The target is bL21, a protein of the large subunit of the bacterial ribosome. The site is a stretch of strand and its neighboring loops, where charged side chains mix with hydrophobic ones, and the binder is a nanobody of 125 residues. All structures and outcomes here are computed, so any statement about binding is a prediction based on a modeled interface rather than a measurement.

Target sequence: MLAVVDILGQQFKVTENTKYYVPKLKAEPETEVTFDKVLLVNDGKTTKIGSPVVSGVKVTAKVLEHIKDDKVIVFKKKRRISYRKTHGHRQHLTRIEVLKIG

Starting nanobody: QVQLVESGGGSVQAGGSLRLSCAASGYTSSLDAMGWFRQAPGKEREGVAALEIEYGITYYADSVKGRFTVSLDNAKNTVYLQMNSLKPEDTALYYCAAALDPKDYILKAEGYNYWGQGTQVTVSA

Computed backbone of the complex, before any changes:
């Protein structure tokens, strides 16, 4: 089963038992979270499209970890300049494992 | 400001269900989160379940996952806690709380600005 879910204003195409990096969630590791803004669900036979969301469908996930993803790699690949920001310019991400769609 | 009124507490046997309600009134449009906390005698207050309002994300403590569900009725400005498969260790005073900005951890009490008076839930063996 596959779903397109809106998580904090960004859309993610997800399947069960798969891990994703999403915008930072407000939870400690092992916290269960549920996303109810499901835009599309495909069960392998039919596609249900939301107007704007699919009613009665949720994506349940478990928080695995929080990281700060520094964009330094992109700058280093393209050029060797003073890419070092003063500090605090980082993308805050949460790794989740999708447990259930439906 | 914001006023929170809980209801739905009571006594139930283990394995039973209860549904708590928390009606919010006042200037509720500024709230980012609403949640449920509980405190048993001699224990620390702990976050149980919470809802992030703008994006509809719900969060559950490990001790209640799969058993409790938090939801929001926007038309009534009421948050609910459906408690299923209740256990004696769920016995506690349950508080509804609301936050302007829950910061990094929505299940931590320090981020919550408004609190209800609490409703007692007692689960007998």
């Amino acid at each position: 089963m596959l779903a397109v879910v809106d998580i904090l204003g960004q859309q993610f195409k997800v399947t069960e038992n798969t891990k994703y990096y999403v915008p930072k969630l407000k939870a400690e590791p092992e916290t269960e979270v549920t996303f109810d803004k499901v835009l599309l669900v495909n069960d392998g036979k039919t596609t249900k499209i939301g107007s704007p969301v699919v009613s009665g469908v949720k994506v349940t996930a478990k928080v695995l970890e929080h990281i700060k993803d520094d964009k330094v790699i992109v700058f280093k690949k393209k050029r060797r300049i003073s890419y070092r920001k003063t500090h605090g310019h980082r993308q805050h991400l949460t790794r989740i494992e999708v447990l259930k769609i439906g | 400001q914001v006023q929170l009124v809980e209801s739905g507490g009571g006594s139930v046997q283990a394995g039973g269900s209860l549904r708590l309600s928390c009606a919010a009134s006042g200037y509720t449009s500024s709230l980012d989160a609403m949640g449920w906390f509980r405190q048993a005698p001699g224990k620390e207050r702990e976050g149980v379940a919470a809802l992030e309002i703008e994006y509809g994300i719900t969060y559950y403590a490990d001790s209640v996952k799969g058993r409790f569900t938090v939801s929001l009725d926007n038309a009534k400005n009421t948050v609910y806690l459906q408690m299923n498969s209740l256990k004696p260790e769920d016995t506690a005073l349950y508080y509804c709380a609301a936050a302007l900005d829950p910061k990094d951890y929505i299940l931590k009490a320090e981020g919550y600005n408004y609190w209800g008076q609490g409703t007692q839930v007692t689960v007998s063996a």

Residues are numbered sequentially along each chain, not by an antibody scheme. In the starting model, the nanobody's CDR2 and adjoining framework lie along the target strand around E32 to F35, and CDR2 also reaches the target's loop residues L8 and K37. CDR3 meets the target from K24 to E28. Each mutant is built on the current lead and compared with it, beginning with this starting design.

I106D, in CDR3, is predicted to destabilize the complex severely. The nanobody's I106 rests against target K26, and their backbones share a hydrogen bond. An aspartate near a lysine may sound attractive, but the mutant has no reliable modeled pose. A plausible reading is that this position needs nonpolar contact with the lysine's hydrocarbon stem.

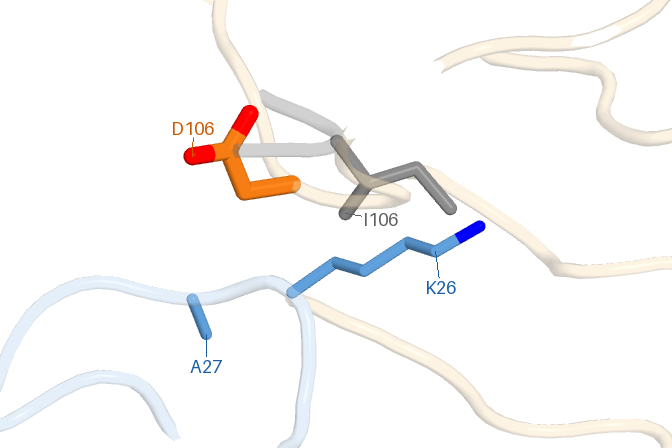
I106D overlaid on the earlier pose near target K26 and A27, with the old side chain gray, the new one orange and target residues blue. These views use one predicted model apiece and draw its polar contacts as dashes; the text goes by what most predictions agree on, which may be fewer bonds.

I57V, in CDR2, is far inferior by the score. The isoleucine nestles against target L8 and F35, a hydrophobic pair. Valine is only one carbon smaller, yet the model no longer places the nanobody with confidence, which suggests that the full reach of the side chain matters.

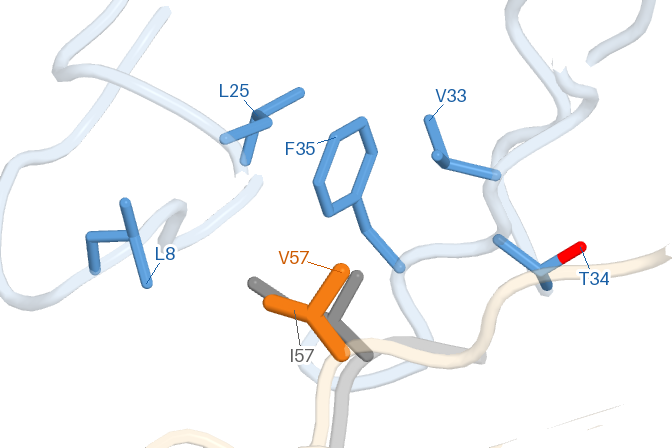
I57V with target L8, L25, V33, T34 and F35.

Y55L, also in CDR2, is predicted to destabilize the complex greatly. The tyrosine lies against target L8, and with leucine in its place no dependable pose emerges. Hydrophobicity alone seems insufficient here; the flat ring or its polar tip may be important.

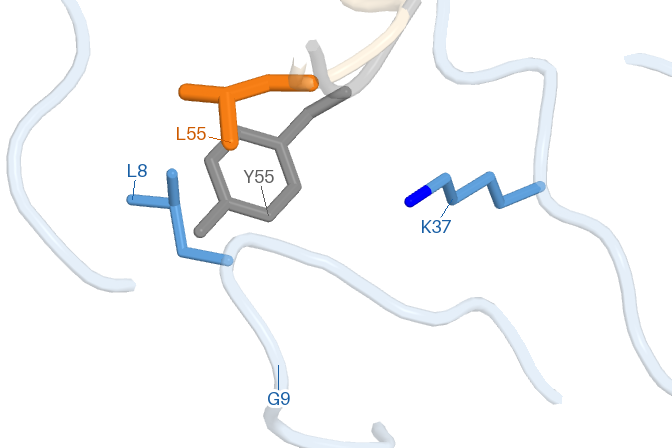
Y55L beside target L8, G9 and K37.

With E54W in CDR2, the design is much inferior by the score. The nanobody's E54 hydrogen-bonds to target K37 through its backbone, which tryptophan could do in principle. The mutant's placement is uncertain, however, and the old contact doesn't explain why. The bulky ring may sit poorly in this loop.

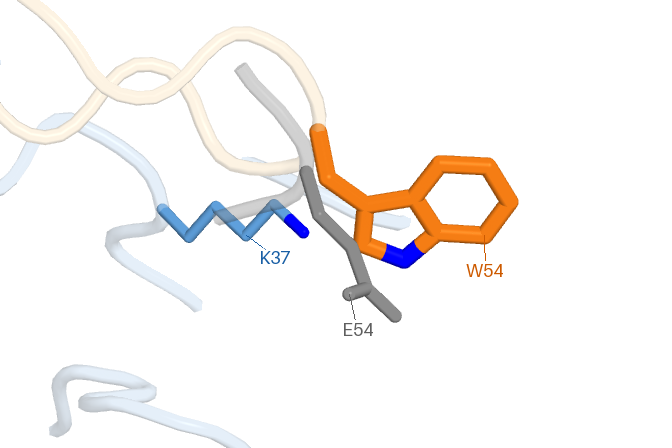
E54W overlaid on the earlier pose, near target K37.

P102D, in CDR3, is predicted to destabilize the complex, plainly though less drastically. The proline leans on target K26, while the aspartate mutant yields no trustworthy pose. The swap gives up both a nonpolar surface and a ring that restrains the backbone, and either could matter.

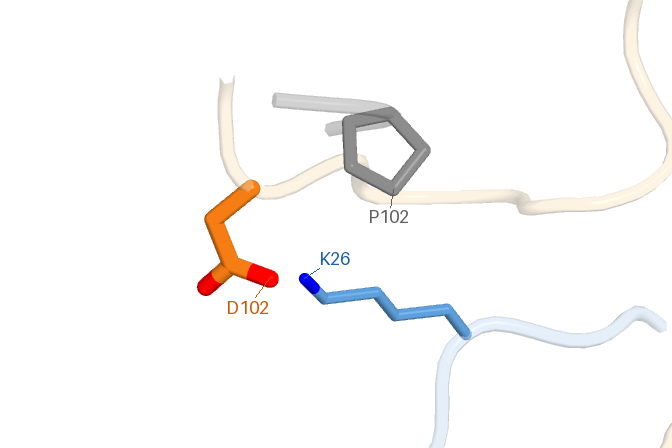
P102D overlaid on the earlier pose, next to target K26.

E54K is predicted to stabilize the complex. The lysine keeps the backbone hydrogen bond to target K37, and the gains appear elsewhere. The nanobody's E52 now lies against target K26 and forms a salt bridge with it, while its G56 makes a backbone hydrogen bond with that of target D36. Since the new side chain has no evident partner, the benefit is probably indirect, perhaps a better-seated CDR2. E54K becomes the current lead.

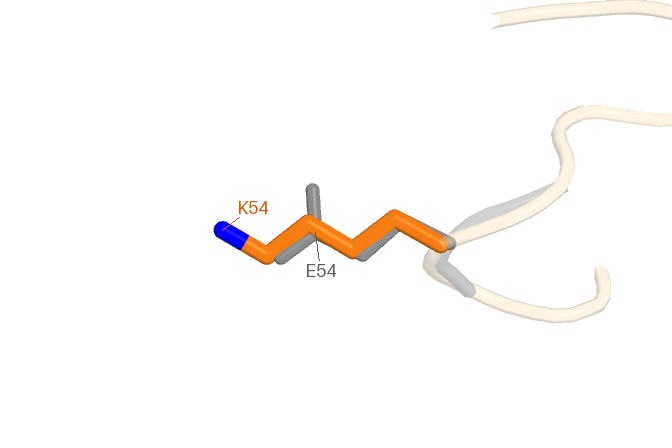
E54K, with no target residue close enough to be drawn.

Y55N is inferior to that lead by the score. Asparagine still touches target L8, but the nanobody loses the backbone bonds from K54 to target K37 and from G56 to target D36, along with the contact between its P102 and target K26. A new salt bridge from nanobody D32 to target K26 does not make up the difference. Taken with the leucine result, this suggests that tyrosine helps position the surrounding loop.

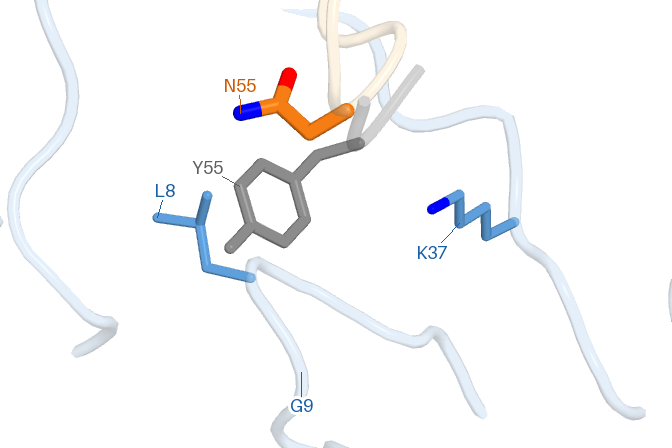
Y55N beside target L8, G9 and K37.

For I57S, the prediction is a sharp destabilization of the complex. Small, polar serine replaces the side chain that covers target L8 and F35, and no convincing pose remains. As with valine, the likely problem is too little hydrocarbon to fill the space.

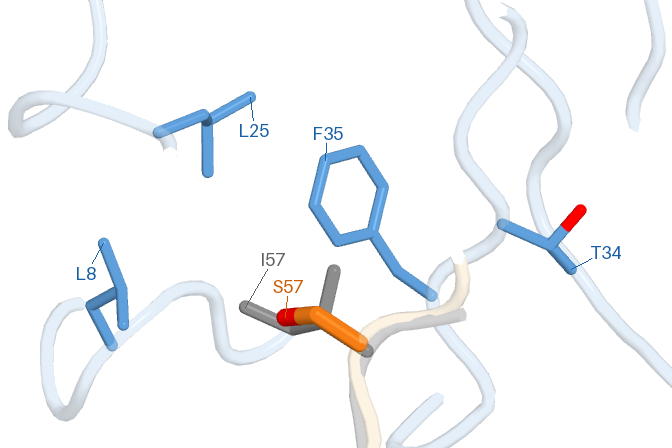
I57S overlaid on the earlier pose, with target L8, L25, T34 and F35.

Y59R, in CDR2, comes out far inferior by the score. In the current lead, this tyrosine contacts target K26, A27, T31 and V33 and hydrogen-bonds to the backbone of K26. The arginine mutant cannot be placed reliably. A long, positive side chain is probably a poor match for a largely nonpolar patch bordered by a lysine.

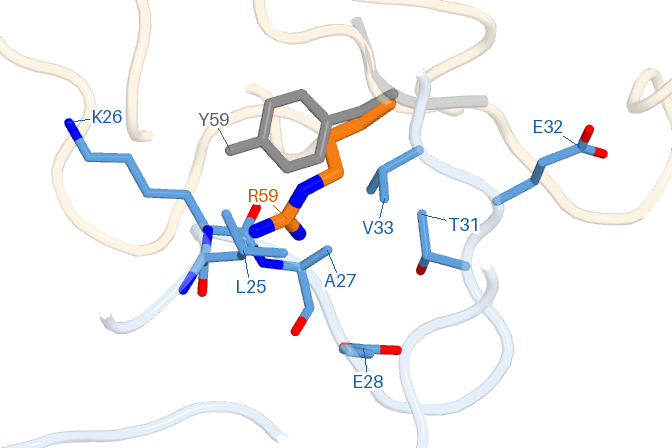
Y59R overlaid on the earlier pose, with target L25 to E28 and T31 to V33.

I106E is predicted to destabilize the complex heavily. Glutamate reaches farther than aspartate, but it too leaves the model without a credible pose in place of isoleucine's contacts with target K26. Both acids point to a need for nonpolar packing, in a spot where the nearby target E28 could also repel a negative charge.

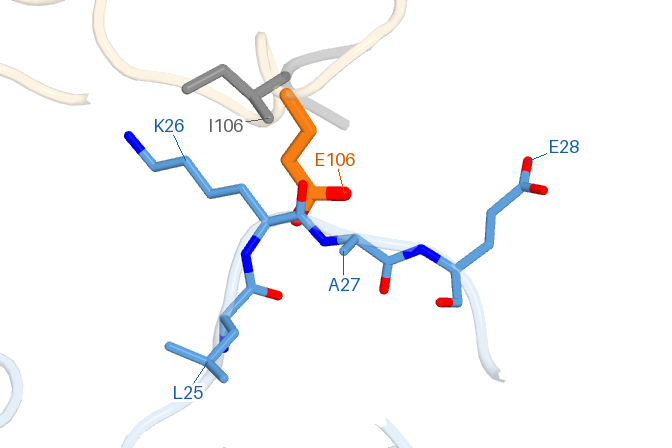
I106E overlaid on the earlier pose, with target L25, K26, A27 and E28.

I106L is superior by the score. Leucine preserves both the backbone hydrogen bond and the packing with target K26, and its neighbors adjust. The nanobody's Y105 now also rests on K26, and P102 trades its packing for a backbone hydrogen bond to that lysine. Nanobody E52 stops packing there but keeps its salt bridge, while D104 loses its salt bridge to target K24. The differently branched hydrocarbon seems to let CDR3 fit better around K26. The current lead is now E54K+I106L.

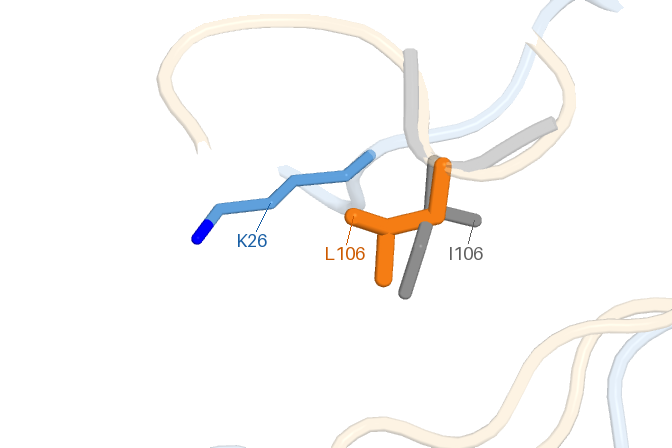
I106L against target K26.

D104E, in CDR3, leaves the predicted stability essentially unchanged. By now the aspartate only grazes target K26, and the longer glutamate does the same. With no new interaction and no clear gain, the lead keeps D104.

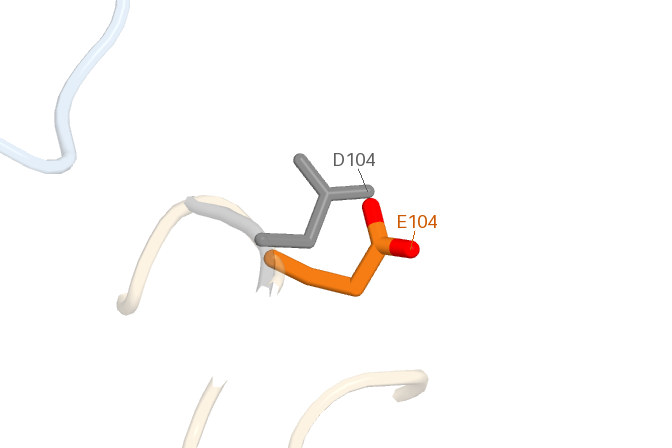
D104E, with no target residue near enough to be shown.

L107W, in CDR3, is far inferior by the score. Leucine and tryptophan both make only glancing contact with target T31, so the interface contacts don't account for the drop. The leucine may help shape the nanobody's own loop in a way that a large ring cannot.

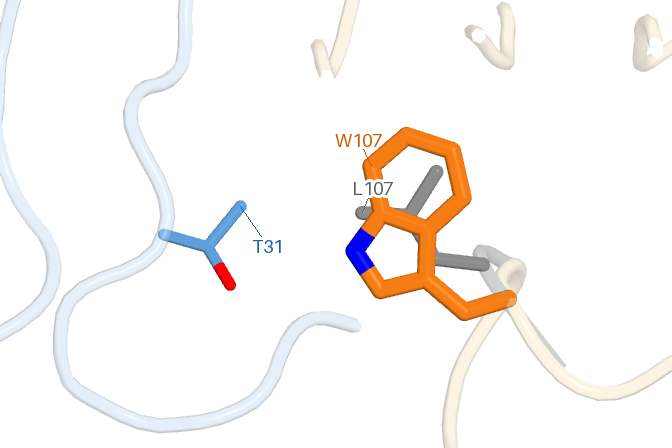
L107W near target T31.

Y59V is about level with the current lead by the score. Valine retains contact with target A27 and V33, but gives up tyrosine's packing on K26 and T31 and its hydrogen bond to the K26 backbone. The nonpolar contact with A27 and V33 therefore looks like the heart of this position's job, which a compact, uncharged residue can do. Y59 stays in the lead.

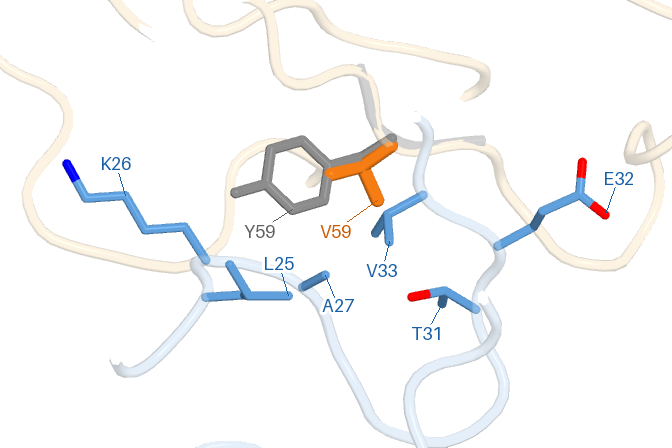
Y59V with target L25 to A27 and T31 to V33.

D104Y is predicted neither to stabilize nor to destabilize the complex appreciably, and it is not carried forward. Tyrosine, like the acids before it, just brushes target K26. Such different side chains giving similar results suggests that this position is peripheral in the current pose.

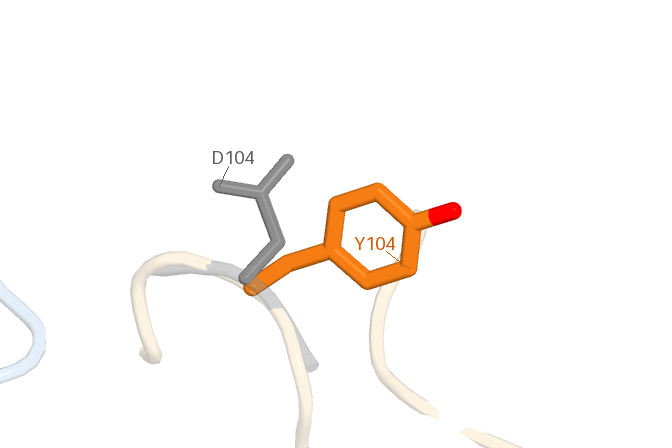
D104Y, with no target residue within drawing range.

L107S is predicted to destabilize the complex substantially. The faint contact at this position shifts from target T31 to E28, and the interface rearranges. Nanobody D101 gains a salt bridge to target K26 and Y105 a backbone hydrogen bond with it, but D104 moves close to the like-charged target E28. In CDR2, the E52 salt bridge and Y59 packing with target K26 disappear, as does the G56 bond to target D36. With both a larger and a smaller replacement faring badly, L107 probably acts as a structural support.

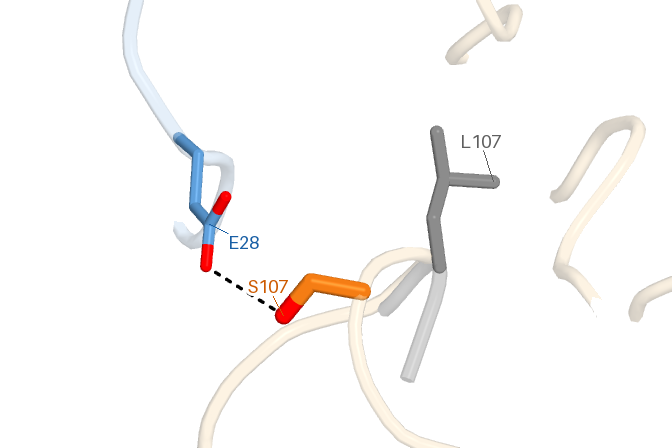
L107S near target E28, with the old binder laid onto the new pose.

T58S, in CDR2, is superior by the score. Threonine and serine make the same backbone-to-backbone hydrogen bond with target T34, so the contacts offer no clear explanation. Removing a methyl group may let the two chains settle together more comfortably. The current lead becomes E54K+T58S+I106L.

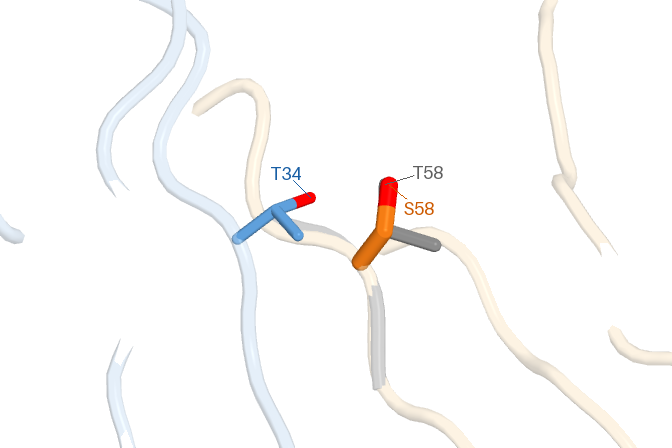
T58S opposite target T34.

Y59W is predicted to destabilize the complex by a wide margin. In this lead the tyrosine contacts target K26, A27 and V33. Tryptophan keeps these and adds T31, but the salt bridge from nanobody E52 to target K26 is lost. The larger ring may crowd the lysine, so touching more of the target need not mean a better fit.

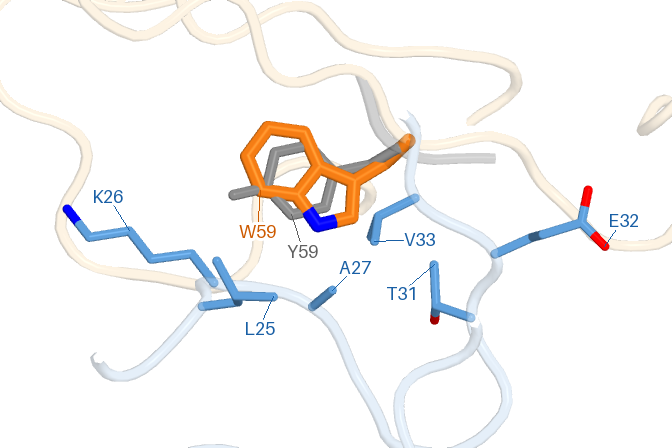
Y59W with target L25 to A27 and T31 to V33.

The best design overall is E54K+T58S+I106L. It is far superior to the starting nanobody by the score, and its interface is modeled with confidence.

Final nanobody: QVQLVESGGGSVQAGGSLRLSCAASGYTSSLDAMGWFRQAPGKEREGVAALEIKYGISYYADSVKGRFTVSLDNAKNTVYLQMNSLKPEDTALYYCAAALDPKDYLLKAEGYNYWGQGTQVTVSA

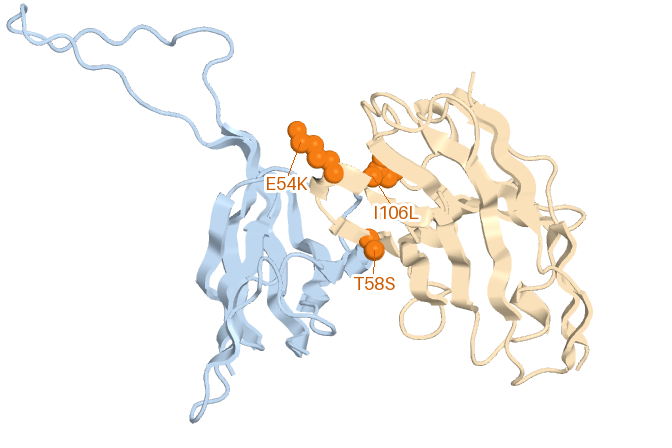
The whole final complex, with the target pale blue, the nanobody pale orange and the side chains that differ from the start as orange spheres.

For this target, the predictions favor a binder that pairs with the exposed backbone and covers the nonpolar patches beside it. The nanobody's G56, S58 and Y60 bond backbone to backbone with target D36, T34 and E32, and K54 uses its backbone to reach target K37. Along this stretch, the models prefer lysine at 54 and serine at 58. They also favor tyrosine at 55 against target L8, and isoleucine at 57 against L8 and F35. Position 59 suits an uncharged side chain of small or moderate size, valine or tyrosine, over target A27 and V33.

The other focus is target K26, which the best model surrounds with a salt bridge from nanobody E52, backbone bonds from P102 and L106, and packing from Y59, Y105 and L106. Leucine is the preferred residue at 106, and it is worth keeping at 107 despite making little contact. The nanobody's K108 pairs with target E28, though that pairing was never tested by mutation, and position 104 tolerates varied side chains.

The predictions argue against acids at 102 or 106, smaller residues at 55 or 57, arginine at 59, serine at 107, and tryptophan at 54, 59 or 107. They favor modest changes that preserve the backbone pairing and the close fit around target K26.